How can a binder grip a surface where charged and polar side chains surround only a few small nonpolar patches? That is the problem at this site on Mini-ribonuclease 3 from Bacillota, where helices and loops mix leucine, alanine and proline with arginine, glutamate and serine. Burying a polar group strips away its water, so it generally needs a new partner.

Target sequence: MNSMNPENYSPAAWAYVGDAYYELAMRLLTLQDGPKKMSVLHKETARFVRASFQALASHSIENMLSEEEREILRRGRNTKSGHIPKSASPTEYRLSTGVEGLIGYLYLTGREERAIEILKAMRGCKEEE

Starting binder, a nanobody: QVQLVESGGGLVQPGGSLRLSCAASGFTFDRYVMNWVRQPPGKGLEWVSDILWTGDDTTYADSVEGRFTIIRDNDKKMVYLQMTSLKTEDTAVYYCARGAGGSDSEDTPFGLDYEGQGTQVTVSS

Modelled complex:
């Protein structure tokens, strides 16, 4: 019953949870931006959940993280995985896994408000031109 | 304009060492993850290594882990690949590429930005 400590699980398991929570939270935040057509909601959600966006935003959030959160992020992004498609970016995959691992860890430890704060900061991330 | 110029390749015997360099210009260097990718003769591209923004977090393909070291110098805008214990399987053209910097890279191998001509490494007896 009392084995829900995330340290009893691998960082990959944190990212497993975080993959779902990240998308749910991003969808909710997108709805909170105001009324939009469903096609716009789907496009914005797809943008925020792409590994390329998560990887870009991973850099932008490091300055706001505590020492504990930086360590959790690093453990997630350095987890080995055998499921990367051959043409996919190993770098983008590990960075996105790090973000999802952090978000999952925060969710599992009851720190949803902190997770949302980080996700809001990621939504503000802009690509350089 | 973004530029990446690879150098340092050459002919080396098995067991030897070689250090590749990549000179970067035209962009905010320390905001990008840097990568090495290689293309063996007659094969597709193979990802080799990456190094995150400050240089303190690196990852390697299993085939090179323990033998290759990626290094970056943000002051000089340089990336290096120190290769040791070279094998004939390491024979390839080596490319420096930047990553995690934009959505336009989705159509390229590994989602990376390739700008240079690469540098040839040949490992043979």
């Amino acid at each position: 019953m009392n084995s829900m400590n995330p340290e009893n699980y691998s960082p990959a398991a944190w990212a497993y949870v975080g993959d779902a929570y990240y998308e749910l939270a991003m969808r909710l935040l997108t709805l909170q931006d105001g009324p939009k057509k469903m096609s716009v909601l789907h496009k914005e959600t797809a943008r925020f959940v792409r590994a390329s966006f998560q990887a870009l935003a991973s850099h932008s959030i490091e300055n706001m993280l505590s020492e504990e959160e930086r360590e959790i992020l690093r453990r997630g992004r350095n987890t080995k995985s055998g499921h990367i498609p051959k043409s996919a970016s190993p770098t983008e995959y590990r960075l996105s896994t790090g973000v999802e691992g952090l978000i999952g860890y925060l969710y599992l430890t009851g720190r949803e408000e902190r997770a949302i704060e980080i996700l809001k900061a990621m939504r503000g991330c802009k690509e350089e031109e | 304009q973004v530029q990446l110029v690879e150098s340092g390749g050459g002919l080396v015997q098995p067991g030897g060492s070689l250090r590749l360099s990549c000179a970067a210009s035209g962009f905010t260097f320390d905001r990008y993850v840097m990568n090495w990718v290689r293309q063996p003769p007659g094969k597709g591209l193979e990802w080799v290594s990456d190094i995150l923004w400050t240089g303190d977090d690196t990852t390697y393909a299993d085939s090179v882990e323990g033998r290759f070291t990626i290094i970056r110098d943000n002051d000089k805008k340089m990336v290096y690949l120190q290769m040791t214990s070279l094998k004939t399987e390491d024979t390839a053209v080596y490319y420096c590429a930047r990553g995690a910097g934009g959505s336009d890279s989705e159509d390229t191998p590994f989602g990376l930005d390739y700008e240079g001509q690469g540098t040839q490494v040949t490992v043979s007896s």

Nothing here is measured; structures and binding effects alike are computed predictions. Residues are numbered sequentially along each chain, without an antibody scheme. Each trial alters the incumbent, the best design so far.

## Trial 1: F110E

F110, in the binder's long third loop, rests against target P90 and hydrogen-bonds through its backbone to target S89. In what direction, if any, would F110E move binding? Downward, by prediction. The variant has no reliably modelled placement, perhaps because a carboxylate is a poor replacement for an aromatic ring beside proline.

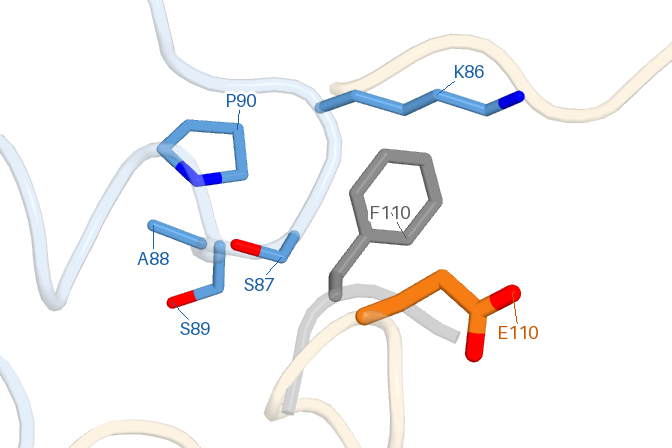
F110E beside target K86 to P90, with the old side chain gray, the new one orange and target residues blue. Only one of the repeated predictions is pictured each time, with dashes for its possible hydrogen bonds; the discussion ignores those that don't recur across predictions.

## Trial 2: L112F

Binder L112, in the same loop, makes no consistent target contact. How does L112F compare with the incumbent? It probably underperforms. No dependable pose emerges, and the contacts do not explain the loss.

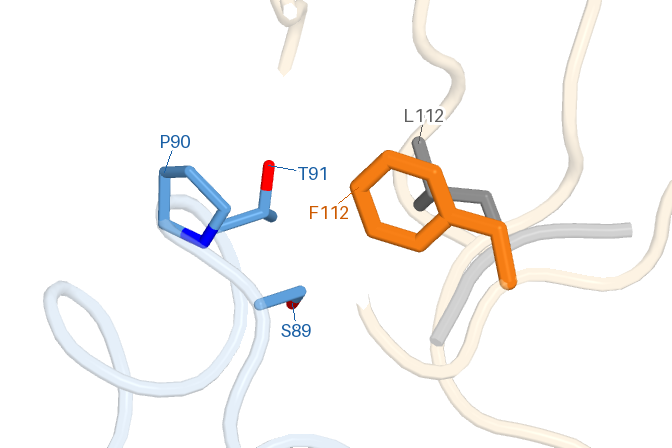
L112F with target S89, P90 and T91.

## Trial 3: V33N, L52Y, W53H

Binder V33 in CDR1 touches target T91. In CDR2, L52 lies against target R77, R94 and L95, and W53 against target H59, E62 and L95. Does combining V33N, L52Y and W53H help or hurt? It is predicted to hurt, and the pose becomes uncertain. Making these packing residues more polar may spoil their fit, though no single substitution can be blamed.

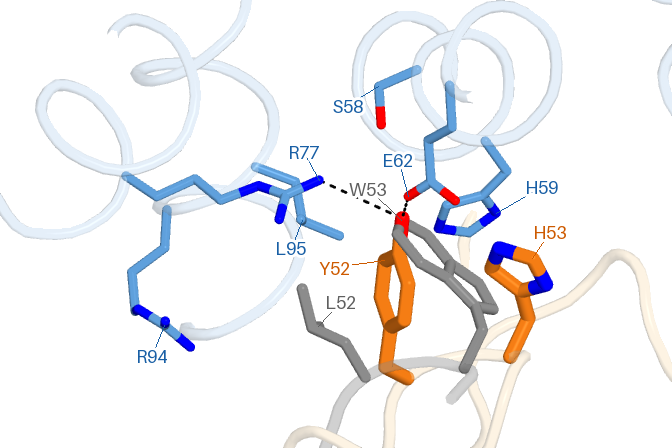
L52Y and W53H with target H59, E62, R77, R94 and L95.

## Trial 4: T58A, F110Y, L112F

Binder T58 in CDR2 grazes target R94, F110 meets target S89 and P90, and L112 has no regular partner. Which label fits T58A, F110Y and L112F together: beneficial, detrimental or neutral? Detrimental, in the model, with no trustworthy pose. L112F already loses alone, so the effects of the other two remain open.

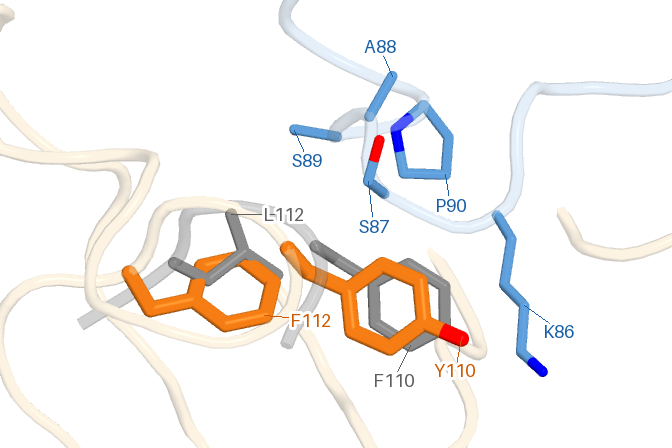
F110Y and L112F beside target K86 to P90.

## Trial 5: T54S, S105D, D113A

Binder T54 in CDR2, and S105 and D113 in the long loop, all lack lasting target contacts. Is the combination of T54S, S105D and D113A likely to harm binding? No, it is predicted to be strongly beneficial, and all three enter the new incumbent.

None of the new residues steadily touches the target, but the binder shifts. The backbone of its T28 now bonds to target E128, its Y32 meets target L56, and its V33 reaches target E92. Binder N35 loses its hydrogen bond to target T91, D50 its salt bridge to target R94, and L52 its contact with target R77. A change in loop shape or charge may favor this seating, though the credit cannot be divided.

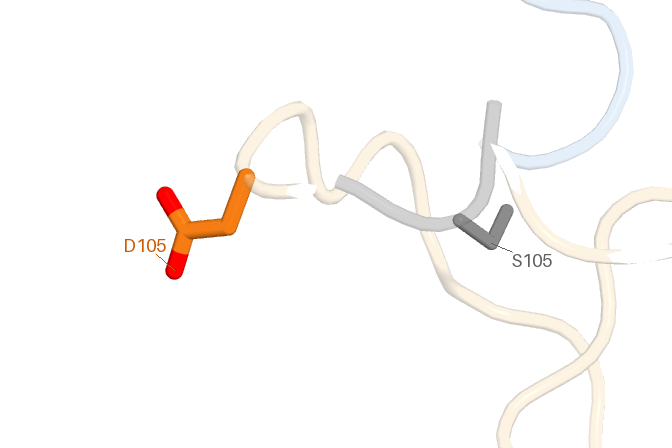
S105D, with the old binder laid onto the new pose and no target residue near enough to draw.

## Trial 6: D50M, T59Q, G111Y

In CDR2, binder D50 hydrogen-bonds to target S89 and T91, while T59 touches target P90 and bonds to T91. Binder G111 pairs backbone to backbone with target S87. Which way, if any, would D50M, T59Q and G111Y move binding? Sharply downward, the calculation says, leaving no credible pose. Methionine cannot reproduce aspartate's hydrogen bonds, and the other two add bulk; any of these could contribute.

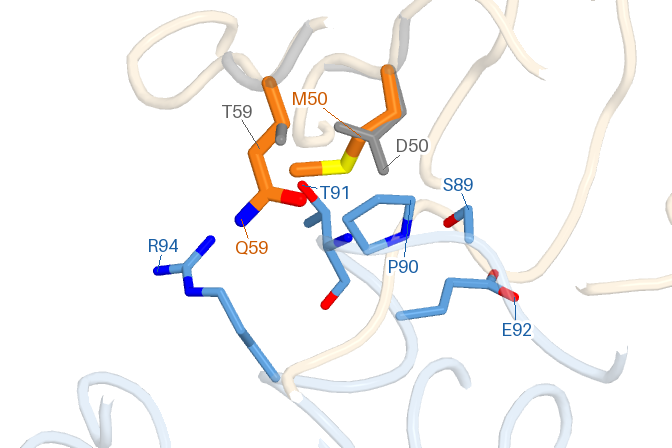
D50M and T59Q laid onto the earlier design's pose, with target S89, P90, T91, E92 and R94.

## Trial 7: W53H

Binder W53 now lies against target H59 and L95. How does W53H alone measure up to the incumbent? It probably falls far short. The variant cannot be placed with confidence, and the smaller, more polar histidine likely covers this helical patch less well than tryptophan.

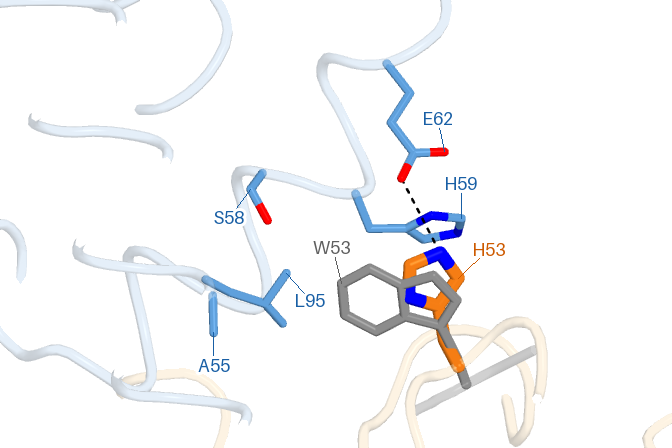
W53H with target A55, S58, H59, E62 and L95.

## Trial 8: D104R

Binder D104, in the long loop, sits against target K43. Does D104R help or hurt? It is predicted to help, and it joins the incumbent. R104 holds no consistent contact in this model, but the backbone of binder G101 gains a hydrogen bond to target S52. Reversing a negative charge beside lysine looks unfavorable, so the benefit may come from how the loop settles.

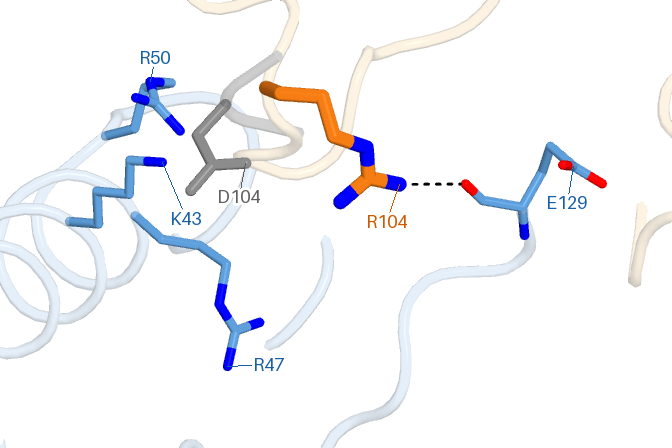
D104R with target K43, R47, R50 and E129.

## Trial 9: Y32R

Binder Y32 in CDR1 leans on target L56. Is Y32R beneficial, detrimental or neutral? About neutral, as computed, so the incumbent keeps tyrosine. R32 still touches L56 and bonds to the backbone of target E127, and binder G111 gains a backbone bond to target S52. However, binder R31 loses its contacts with target L56 and K126. Arginine's long carbon stem may stand in for the ring, with gains and losses cancelling.

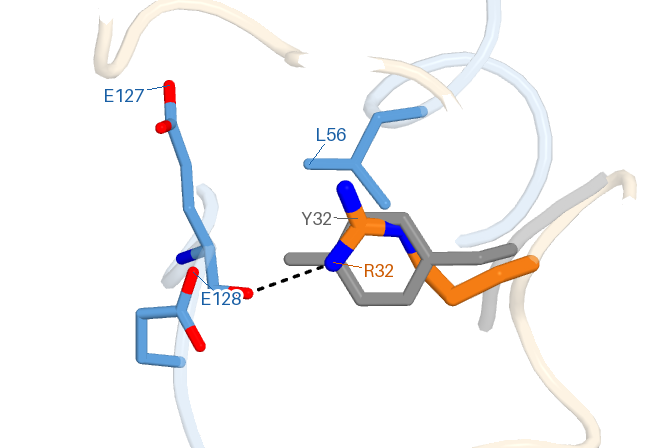
Y32R with target L56, E127 and E128.

## Trial 10: G26N

Binder G26 in CDR1 only brushes target E128. Is G26N likely to be harmful to binding? No, it is expected to be beneficial, and it is carried forward. N26 also just skims E128, so the contacts leave the gain unexplained.

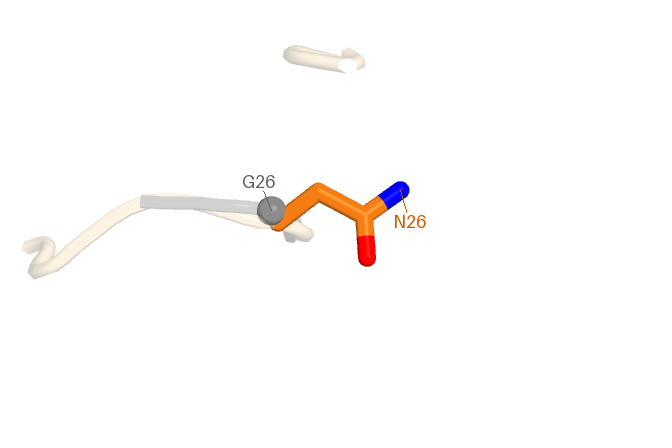
G26N, with no target residue close enough to draw.

## Trial 11: Y32K, L52Y, G102S

Binder Y32 touches target L56, and L52 touches target T91 and L95. In the long loop, the backbone of G102 bonds to target R50 and E127. Where, if anywhere, would Y32K, L52Y and G102S push binding? Steeply downward, by prediction, with no reliable pose. Tyrosine may crowd the patch or serine may distort the loop, but neither is tested alone.

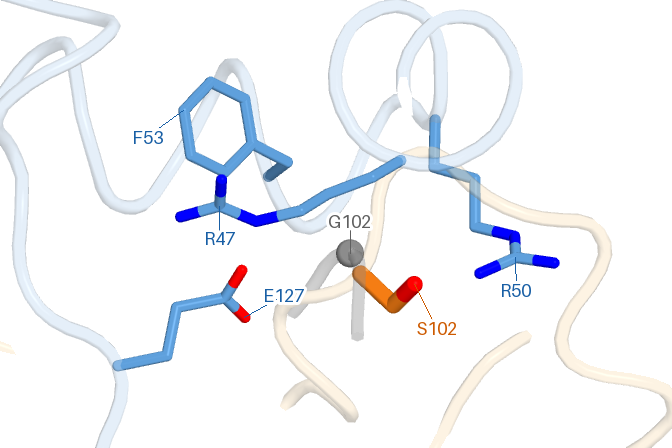
G102S laid onto the earlier design's pose, with target R47, R50, F53 and E127.

## Trial 12: Y32V

Binder Y32 still rests on target L56. How does Y32V fare against the incumbent? It probably underperforms by a wide margin.

V32 has no lasting contact. Binder R31 gains contact with target H59, and R98 a salt bridge to target E127, but binder V2, F27 and T28 lose contacts with target E128 or E129. Since arginine is tolerated here, reach seems to matter more than aromaticity, and valine is probably too short.

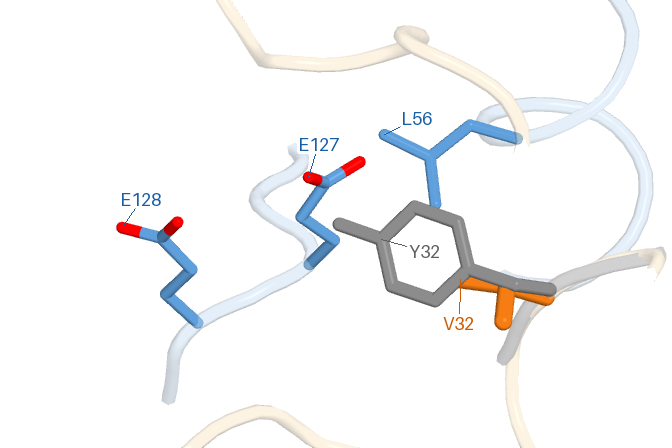
Y32V with target L56, E127 and E128.

## Trial 13: R31S, Y32D, G101A

Binder R31 touches target L56, bonds to the K126 backbone and forms a salt bridge with E128. Binder Y32 shares L56, and the G101 backbone bonds to target S52. Would you call R31S, Y32D and G101A together beneficial, detrimental or neutral? Severely detrimental, in the prediction, and the pose is unresolved. Removing a positive charge and adding a negative one near the target's acidic tail is a plausible cause, though G101A may also matter.

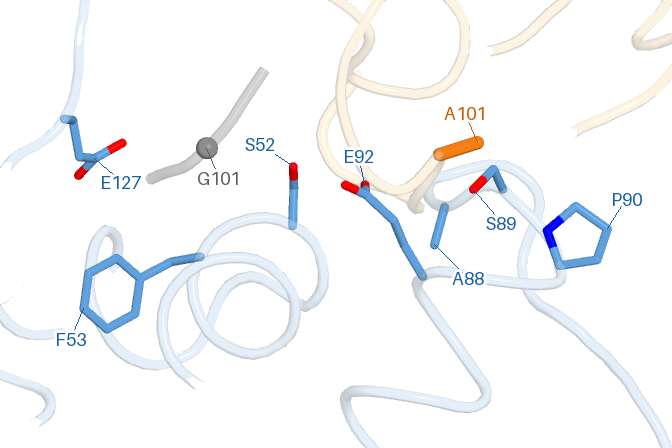
G101A laid onto the earlier design's pose, with target residues including S52, F53, E92 and E127.

## Trial 14: F27K, W53L, G102D

Binder F27 in CDR1 lies against target E128, W53 covers target A55, H59 and L95, and the G102 backbone bonds to target R50 and E127. Do F27K, W53L and G102D together help or hurt? They are predicted to hurt badly, yielding no convincing placement. Losing two aromatic surfaces and a flexible glycine offers several explanations that this trial cannot separate.

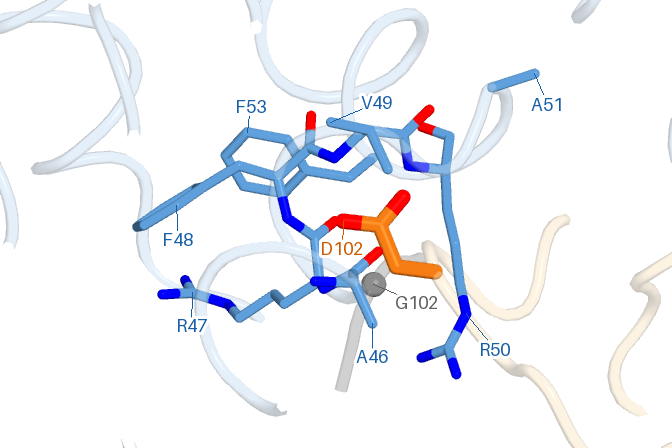
G102D laid onto the earlier design's pose, with target A46 to A51 and F53.

## Trial 15: L112T

Binder L112 now makes only glancing contact with target S89. Is L112T likely to harm binding? Yes, the predicted harm is large.

T112 has no consistent target partner. Binder A100 and G101 lose their backbone bonds to target S52, binder G102 trades target E127 for S52, and binder R31 gains contact with target H59. With phenylalanine also losing earlier, leucine's size and shape may support the loop from within.

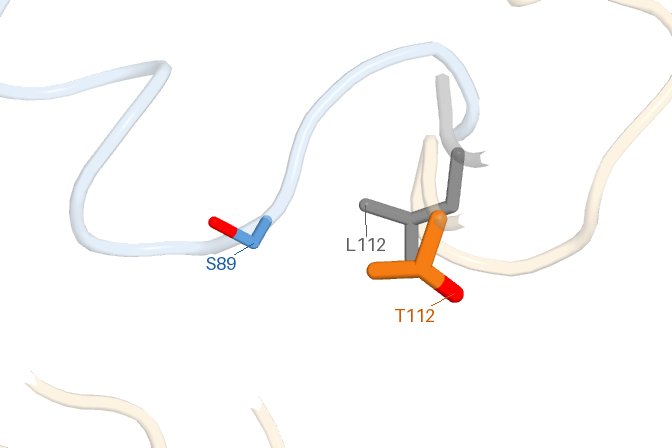
L112T with target S89.

## The resulting design

The best design overall comes from trial 10. It carries G26N, T54S, D104R, S105D and D113A, and is predicted to bind far better than the start.

Final sequence: QVQLVESGGGLVQPGGSLRLSCAASNFTFDRYVMNWVRQPPGKGLEWVSDILWSGDDTTYADSVEGRFTIIRDNDKKMVYLQMTSLKTEDTAVYYCARGAGGSRDEDTPFGLAYEGQGTQVTVSS

In its confidently modelled interface, binder D105 and D107 form salt bridges with target K43 and R50 respectively, and the backbone of binder R104 bonds to R50.

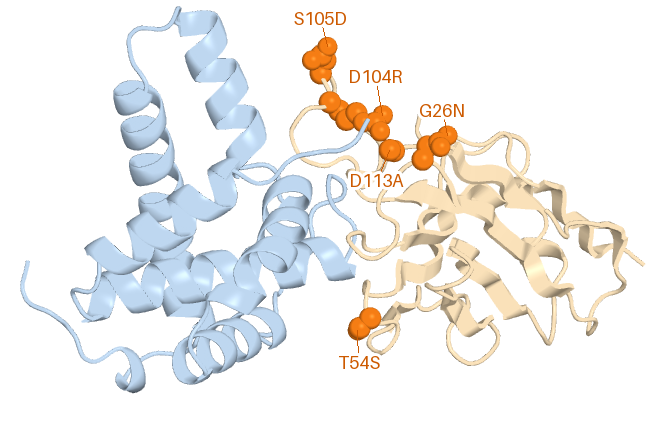
The final complex, target pale blue and binder pale orange, with side chains that differ from the start as orange spheres.

## What does this target want?

The predictions favor broad side chains over the target's nonpolar patches: tryptophan at binder position 53 over A55, H59 and L95, and a long residue, tyrosine or arginine, at binder position 32 against L56. Around the target stretch from K86 to E92, they favor keeping the binder's nonpolar V33, W47, L52 and F110, with D50 and T59 supplying hydrogen bonds, although of these only F110 is tested alone.

At the target's acidic tail, the favored design uses aromatic F27, polar T28 and positive R31 against E128. Its long loop offers acidic side chains to target K43 and R50, and backbone hydrogen bonds from positions 100 to 104 to target R50, S52 and E127.

The predictions argue against histidine at binder position 53, valine at 32, glutamate at 110, and phenylalanine or threonine at 112. Less certainly, they discourage replacing the loop glycines at 101, 102 and 111. They also favor keeping N26, R104 and L112, whose side chains hardly engage the target yet matter to the computed outcome.